# Redesigning a minibinder for rice glutathione S-transferase GSTU6

A tryptophan, grouped with other aromatic and aliphatic side chains, marks the site examined here on the probable glutathione S-transferase GSTU6 of Oryza sativa subsp. japonica. The starting design is a helical minibinder of 64 residues.

Target sequence: MAGSGELKLLGVWSSPYAIRVRVVLNLKSLPYEYVEENLGDKSDLLLASNPVHKSVPVLLHAGRPVNESQVIVQYIDEVWPGGAGGRPSVMPSDPYERAVARFWAAYVDDKVRPAWLAILFGSKTEEERAAAVAQAVAALETLEGAFGECSKGKPFFGGDGVGFVDVVLGGYLGWFTAIDKLIGRRLIDPARTPALAAWEERFRATDAAKGVVPDDADKLLEFRQTLLRWSASKAK

Starting binder: SSFYDLLSLVVRARDSFEEAVGAYFAFRFFYGGSISEEDFEDAVEIFSRFFPEVSEEEIRRVLR

Modelled complex:
């Protein structure tokens, strides 16, 4: 059942979660209007479309909001399924493979998200940062094994093409670039996780990811500093 | 909870209530934007612990 209606995405360029949605919209070759939100001055549309969390991403499909990045990605895949019009599928068709993909997507947000947030926001000393980096590396080593099992020798977690786990993990790659600069070495280290290192290069090179996944560490670190100072201007 | 532990690290890493509030909203943005009522109550508890000079009422108002 092909969808119709206009697509608008409310996002922030550095949001891992908005990046996931942009990659999928690009993968599906779906035209959309992208609206860059200002977190210091959120639009009336954002506040009305996600009143519970007042956060990005929000997909508006014919004016109807869909919230939460993993929900949005699956919604897009359901409305514009693979095969018709030459669009690739994001979710596997087999129910067991769908469950496995959802498990690893949950693993990413359960294990990778806390680790990189600890690196960027929760580490005051070099010892604390080293501990947070070790946590991230451990999660990535587990995902290295998952890549082998899911990809079965093909280029992506999704096999021949970008799939759900690729999109979920791929959303963090911009911030991994910022972390690499901060710590002076690769978080996705070719010596420890060679398959993920090669995968990162392939994912970034896709037409779906080009121009969406940030690659300027200084710009990301400046954004982090701006966001940390943001509340003072709002408190007035 | 993992939310509590992580936010405690974020708040502890700041030198003032203002900086901690900024870090809380930055953290919330990257945590996924979705926090439960339990997570919100955890945030209030954490801020109360690190900034005992600030009333709970003011903390709730600012973090909401």
């Amino acid at each position: 059942m092909a969808g119709s209606g206009e697509l608008k995405l409310l996002g922030v360029w550095s949001s891992p979660y908005a990046i996931r949605v942009r990659v999928v919209l690009n993968l599906k070759s779906l035209p959309y209007e992208y609206v860059e939100e200002n977190l210091g001055d959120k639009s009336d549309l954002l506040l009305a479309s996600n009143p519970v969390h007042k956060s990005v991403p929000v997909l508006l499909h014919a004016g109807r909001p869909v919230n939460e990045s993993q929900v949005i990605v699956q919604y897009i895949d359901e409305v514009w399924p693979g095969g018709a019009g030459g669009r690739p599928s994001v979710m596997p068709s087999d129910p067991y493979e769908r469950a496995v993909a959802r498990f690893w997507a949950a693993y990413v947000d359960d294990k990778v998200r806390p680790a990189w947030l600890a690196i960027l926001f929760g580490s005051k000393t070099e010892e604390e940062r080293a501990a947070a980096v070790a946590q991230a590396v451990a999660a990535l080593e587990t995902l290295e094994g998952a890549f082998g099992e899911c990809s079965k020798g093909k280029p992506f977690f999704g096999g021949d093409g970008v799939g759900f786990v690729d999109v979920v993990l791929g959303g963090y790659l911009g911030w991994f670039t910022a972390i690499d600069k901060l710590i002076g070495r690769r978080l996705i280290d070719p010596a420890r996780t060679p398959a993920l290192a090669a995968w990162e290069e392939r994912f970034r090179a896709t037409d779906a990811a080009k121009g969406v996944v940030p690659d300027d560490a200084d710009k990301l670190l400046e954004f982090r500093q701006t966001l940390l100072r943001w509340s003072a201007s709002k408190a007035k | 909870s993992s939310f509590y532990d992580l936010l405690s690290l974020v708040v502890r890493a700041r030198d003032s209530f203002e900086e901690a509030v900024g870090a809380y909203f930055a953290f919330r943005f990257f945590y996924g934007g979705s926090i439960s009522e339990e997570d919100f109550e955890d945030a209030v508890e954490i801020f109360s612990r690190f900034f005992p000079e600030v009333s709970e009422e003011e903390i709730r108002r600012v973090l909401r």

All structures here are predicted, and each effect comes from a computed assessment of the interface rather than a measurement. Each variant is built on the best design so far, and its substitutions are carried forward only where stated.

1. G22F/I35Y is predicted to bind more weakly than the start. Binder Gly22, in helix 2, only grazes target Leu227, Leu228 and Ser231, whereas phenylalanine rests against Trp230 and Ser231. The binder's new loop Tyr35 hydrogen-bonds to target His53, but its Leu6 loses target Leu117 and Ala118. The added bulk may gain local contacts at the expense of helix 1.

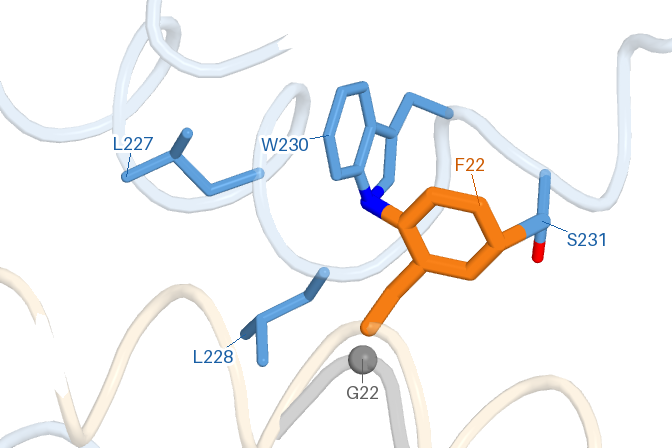
G22F near target Leu227, Leu228, Trp230 and Ser231, with the old side chain gray, the new one orange and target residues blue. The close-ups each come from a single predicted structure, whose polar contacts are dashed; the text counts only contacts that most of the models share.

2. R12Y/F29S comes out behind in the prediction. Binder Phe29, in helix 2, lies against target Val12, Ser15, Leu39, Val56 and Leu227, while serine scarcely reaches Leu39. Tyrosine at binder position 12 replaces a salt bridge to target Glu128 with a hydrogen bond and packing. Uncovering a largely hydrophobic patch is the likelier cost, though neither substitution is tested alone.

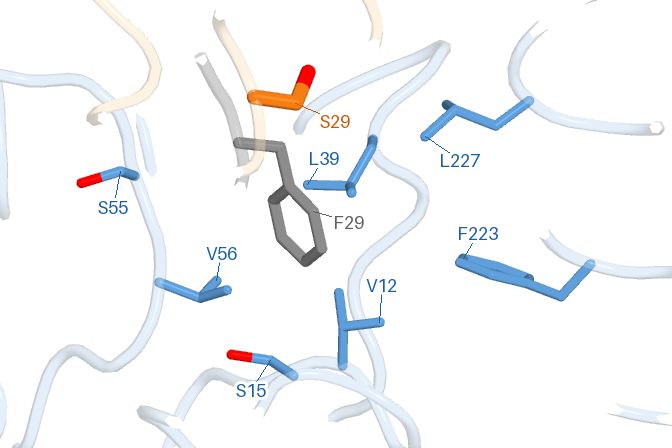
F29S with target Val12, Ser15, Leu39, Val56 and Leu227.

3. With G22Q/F30M, predicted binding is essentially unchanged. Binder Phe30 occupies a pocket formed by target Pro16, Trp116, Leu117, Phe121, Trp175 and Leu227. Methionine retains all but Pro16, suggesting that a flexible hydrophobic chain can stand in for the ring. Binder Gln22 adds a hydrogen bond to the backbone of target Arg229, so a gain could also be masking a loss.

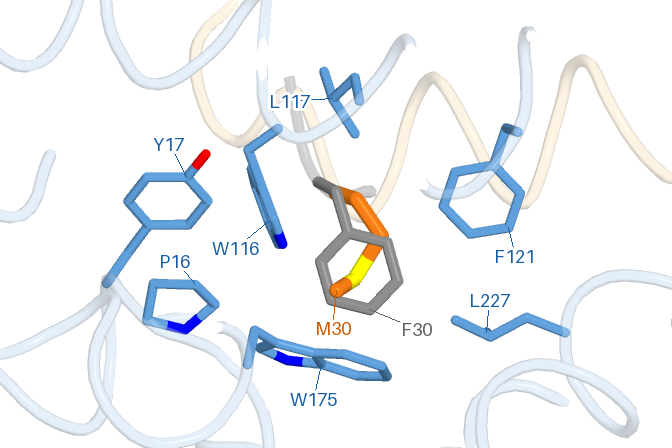
F30M among target Pro16, Trp116, Leu117, Phe121 and Trp175.

4. R14Y/V62I is predicted to be advantageous and becomes the best design so far. At binder loop position 14, tyrosine preserves arginine's hydrogen bond to the backbone of target Phe121 while removing a positive charge near target Arg224. In helix 4, binder Ile62 reaches target Ala235, where the shorter valine has no lasting contact. Relief of repulsion and extra packing may both contribute.

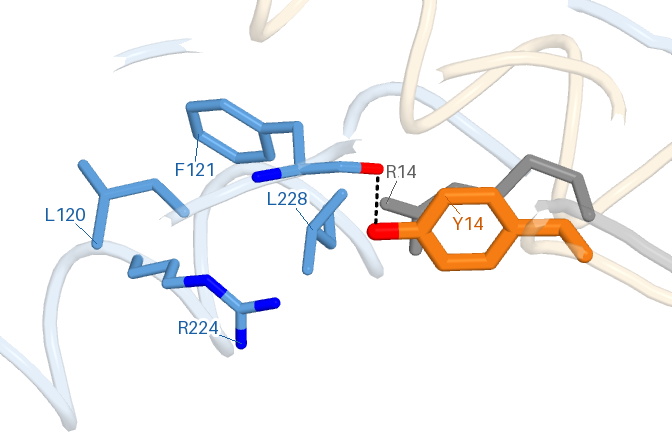
R14Y beside target Phe121, Arg224 and Leu228.

5. Predicted binding is improved by L9K/R12G, and both substitutions are kept. Binder Lys9, in helix 1, lies against target Gly122 as leucine does. Binder Gly12 gives up the salt bridge to target Glu128 and merely brushes Lys124. That bridge appears dispensable, but the contacts do not explain the gain.

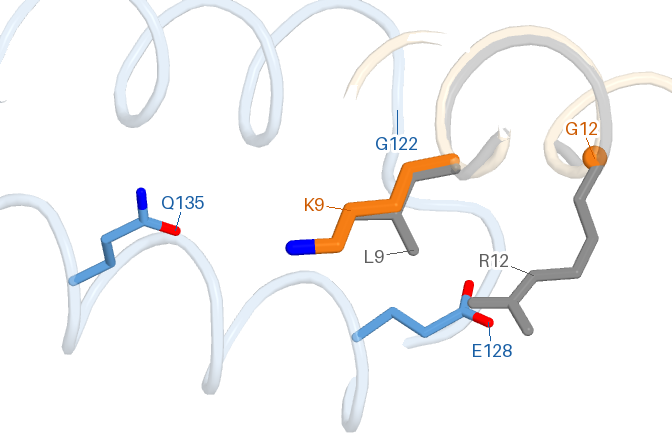
L9K/R12G with target Gly122, Glu128 and Gln135.

6. V10L/A13Y/F30Q is predicted to be severely damaging. Beforehand, binder Val10 touches target Phe121, binder Ala13 meets target Gly122 and Lys124, and binder Phe30 fills the aromatic pocket. Afterwards the binder cannot be placed reliably. Burying a polar amide in that pocket is a plausible cause, as is crowding from the larger side chains on helix 1.

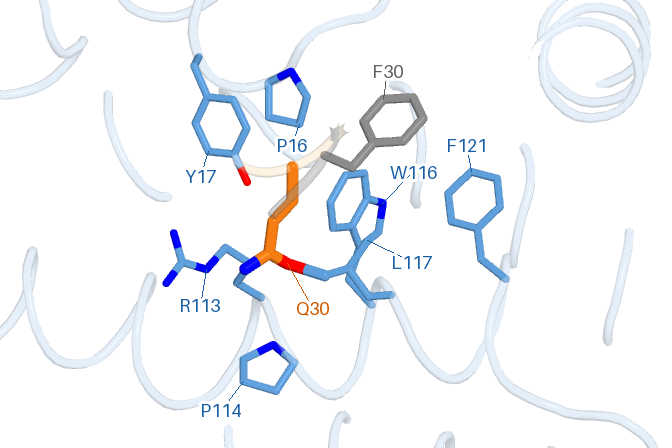
F30Q with target Pro16, Tyr17, Trp116, Leu117 and Phe121.

7. D42E/S48R is predicted to be tolerated, with no clear gain, and is not retained. Both positions lie in binder helix 3 and make no persistent target contact before or after, which probably explains why even an added charge matters little.

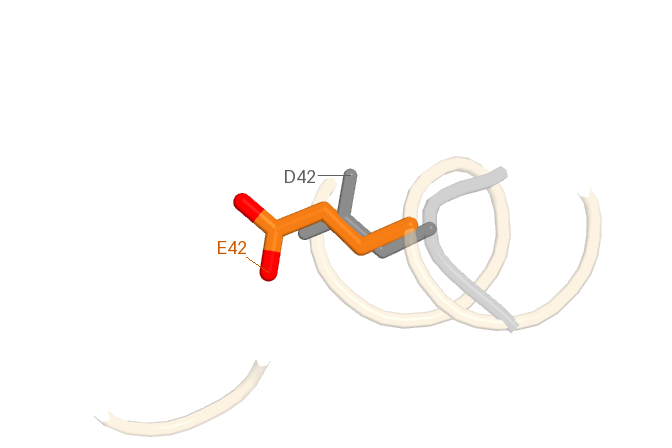
D42E, with no target residue near enough to be drawn.

8. K9Q/I62F comes out about level in the prediction. Binder Gln9 adds a hydrogen bond to the backbone of target Gly122, and the ring at binder position 62 meets target Ala232 instead of Ala235. Binder Phe17, Glu18 and Val21 also lose their hold on target Ala235, so gains and losses may cancel.

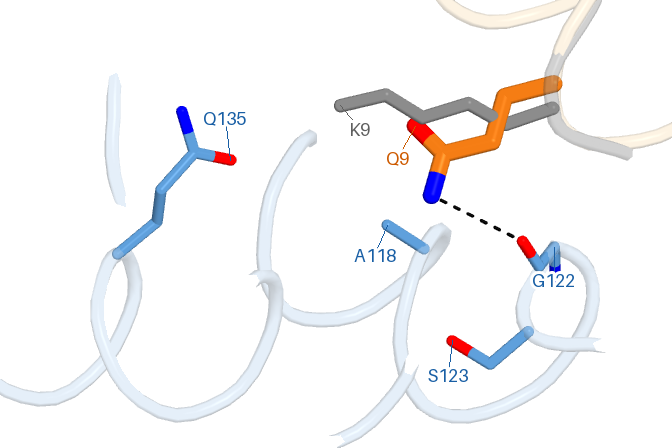
K9Q near target Ala118, Gly122, Ser123 and Gln135.

9. For K9Y/V10H/F29L, predicted binding is greatly reduced. The original side chains contact target Gly122, Phe121 and the Val12, Leu39 and Val56 patch, respectively, but the variant's placement is too uncertain to assign new contacts. A polar histidine may suit target Phe121 poorly, and leucine may cover the patch less well than a ring.

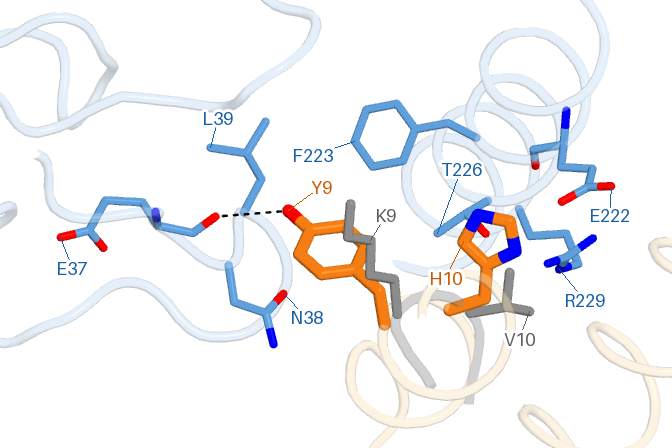
K9Y/V10H, with the old binder laid onto the new pose, near target Glu37, Leu39, Phe223 and Arg229.

10. S34V/I62R leaves predicted binding about the same. Valine at binder loop position 34 still touches target His53 but lacks serine's hydrogen bonds to it. Binder Arg62 stays against target Ala235 and bonds to the backbone of Ser231. Either these polar contacts matter little, or one change offsets the other.

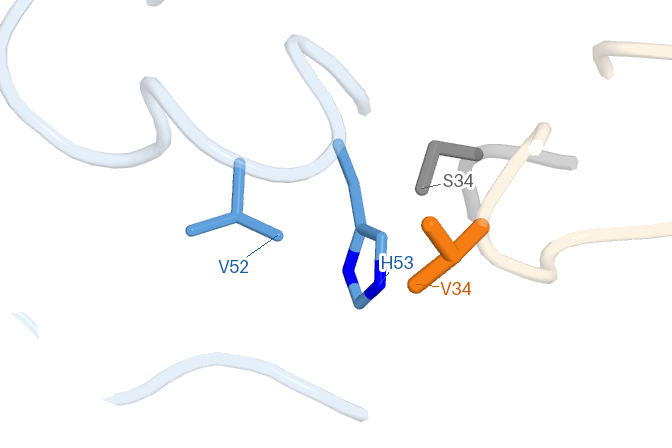
S34V beside target Val52 and His53.

11. S2E/D39E/D42E is predicted to bind more tightly and is carried forward. Binder position 2, in helix 1, and positions 39 and 42, in helix 3, have no stable target contact in either form, so contacts do not account for the result. Only S2E changes the charge, while glutamate generally favors helices more than serine or aspartate does. Long-range electrostatics and helix stability are both possible explanations.

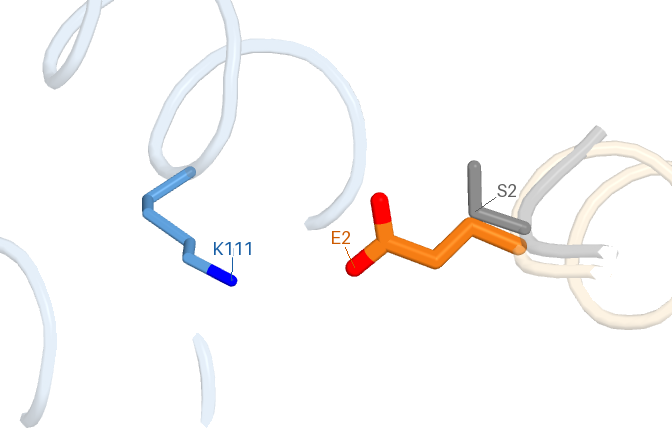
S2E with target Lys111.

12. K9A/F25E falls far behind the new best design so far in the prediction. Binder Phe25, in helix 2, rests on target Lys234, whereas glutamate lies against Ser231 and forms no salt bridge with that lysine. Binder Ala9 hardly reaches target Gly122. Lost packing at either position could be responsible, and a nearby opposite charge evidently does not guarantee an ion pair.

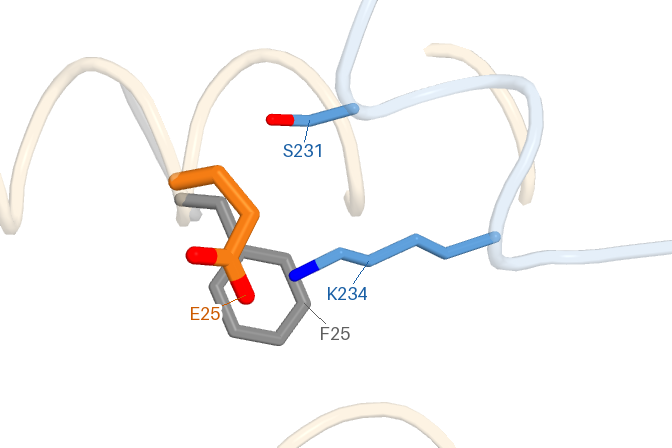
F25E near target Ser231 and Lys234.

13. Y14W/F29I is predicted to be damaging. Binder Trp14 keeps the hydrogen bond to the backbone of target Phe121 and adds contact with Leu228. Binder Ile29 touches target Leu39 and Leu227 but misses Val12 and Val56. Together with the serine and leucine variants, this suggests that the patch prefers a broad aromatic ring, although position 29 never changes alone.

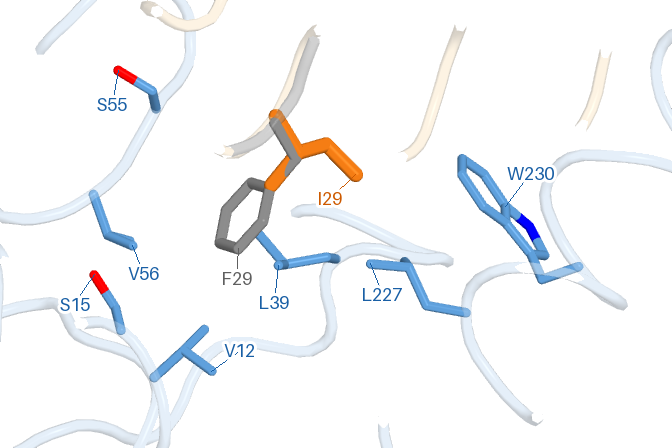
F29I among target Val12, Leu39, Val56 and Leu227.

14. F25K/A26L/R61E is predicted to bind much more weakly. Binder Lys25 loses the ring's contact with target Lys234, and binder Glu61 loses arginine's glancing contact with target Lys236. Binder Leu26 adds target Leu228 to alanine's partners, Phe121 and Leu227. Contacts also shift elsewhere along helix 2, so the larger residue may displace it, compounding the loss of the ring.

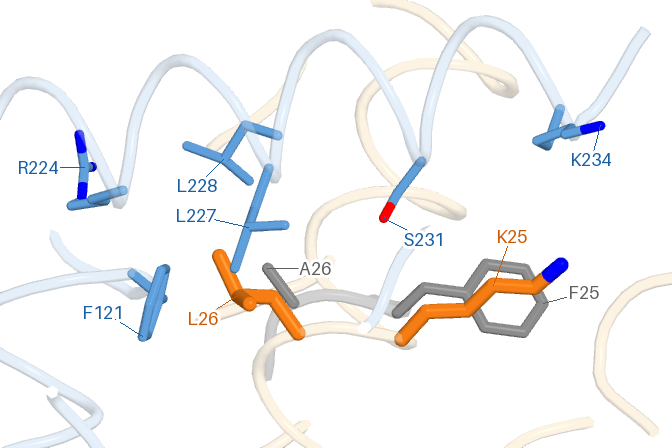
F25K/A26L with target Phe121, Leu227, Leu228, Ser231 and Lys234.

15. K9R/G22S sharply reduces predicted binding. Binder Arg9 leaves target Gly122 to hydrogen-bond with Gln135, and binder Ser22 bonds to the backbone of target Leu228. Meanwhile binder Phe17 and Val21 lose target Ala235 and Lys234, respectively. The new bonds may not repay the disturbed packing, but size at position 22 cannot be the whole story, since the variant containing Gln22 is tolerated.

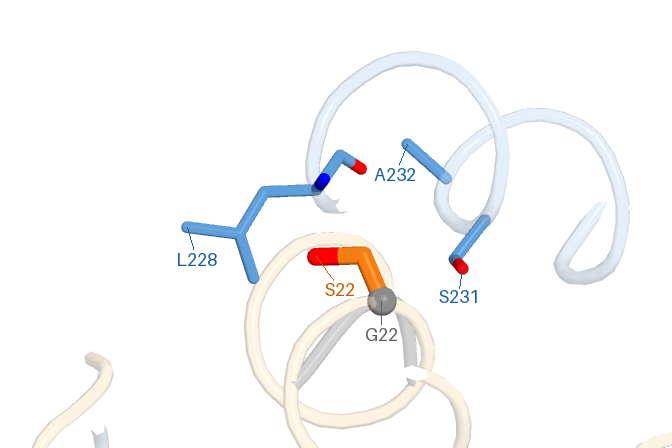
G22S beside target Leu228, Ser231 and Ala232.

16. V10I/G22D/S34V comes out far behind in the prediction. Binder Ile10 keeps target Phe121 and adds Gly122, while binder Val34 loses the hydrogen bond to target His53. Binder Asp22 hydrogen-bonds to target Trp230 and Ser231, yet binder Phe17 and Glu18 part from target Ala235. Because S34V appears in a tolerated variant, suspicion falls more on partly burying a charge at position 22 or adding bulk at position 10.

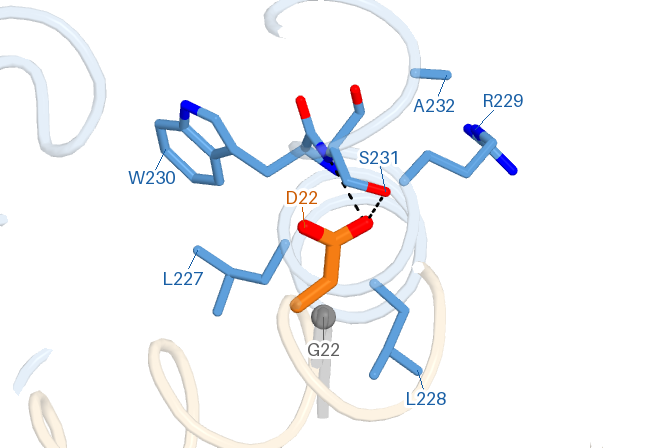
G22D near target Leu228, Trp230, Ser231 and Ala232.

17. E18Y/Y31L/S34N is predicted to be strongly damaging. Binder Tyr18 touches target Ala235 and Lys236 but cannot make glutamate's salt bridge to the lysine. Binder Leu31 retains the backbone hydrogen bond to target Arg113 but loses tyrosine's packing against Leu117. Binder Asn34 bonds to the backbones of target Val52 and His53, apparently without making up for those losses.

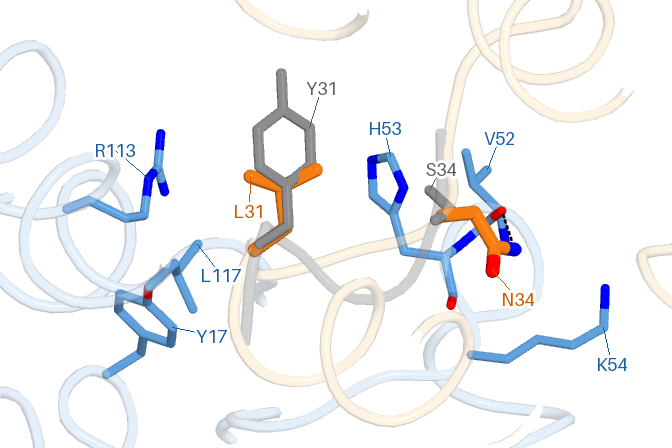
Y31L/S34N with target Val52, His53, Arg113 and Leu117.

The best design overall is variant 11, which carries S2E/L9K/R12G/R14Y/D39E/D42E/V62I. It is predicted to bind far more tightly than the start, and its interface is modelled with confidence.

Final binder: SEFYDLLSKVVGAYDSFEEAVGAYFAFRFFYGGSISEEEFEEAVEIFSRFFPEVSEEEIRRILR

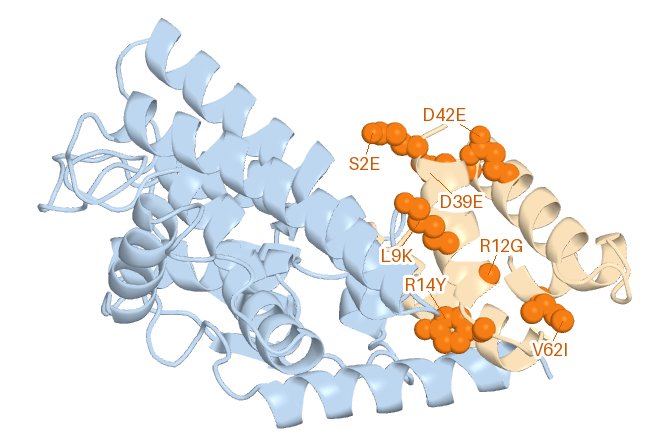
The whole final complex, with the target pale blue, the binder pale orange and side chains that differ from the start as orange spheres.

The predictions favor an interface built around a hydrophobic face of binder helix 2. Position 30 calls for a large nonpolar side chain, phenylalanine or possibly methionine, in the pocket around target Trp116, Phe121 and Trp175. Aromatic rings are favored at binder position 29, over target Val12, Leu39 and Val56, at position 25, against target Lys234, and at position 31, against target Leu117. Binder Val10, Gly22 and Ala26 are best left as they are, since no variant enlarging them comes out ahead.

Around this core, the favored design pairs binder Asp15 and Glu18 with target Lys124 and Lys236, and binder Ser34 with target His53. It has neutral Tyr14 near target Arg224, Ile62 against target Ala235, and Lys9 against target Gly122, where glutamine also appears acceptable. The predictions argue against polar replacements for the core rings, a positive charge beside target Arg224, and new hydrogen bonds gained at the cost of existing packing. Because every variant combines substitutions, each of these preferences remains an inference.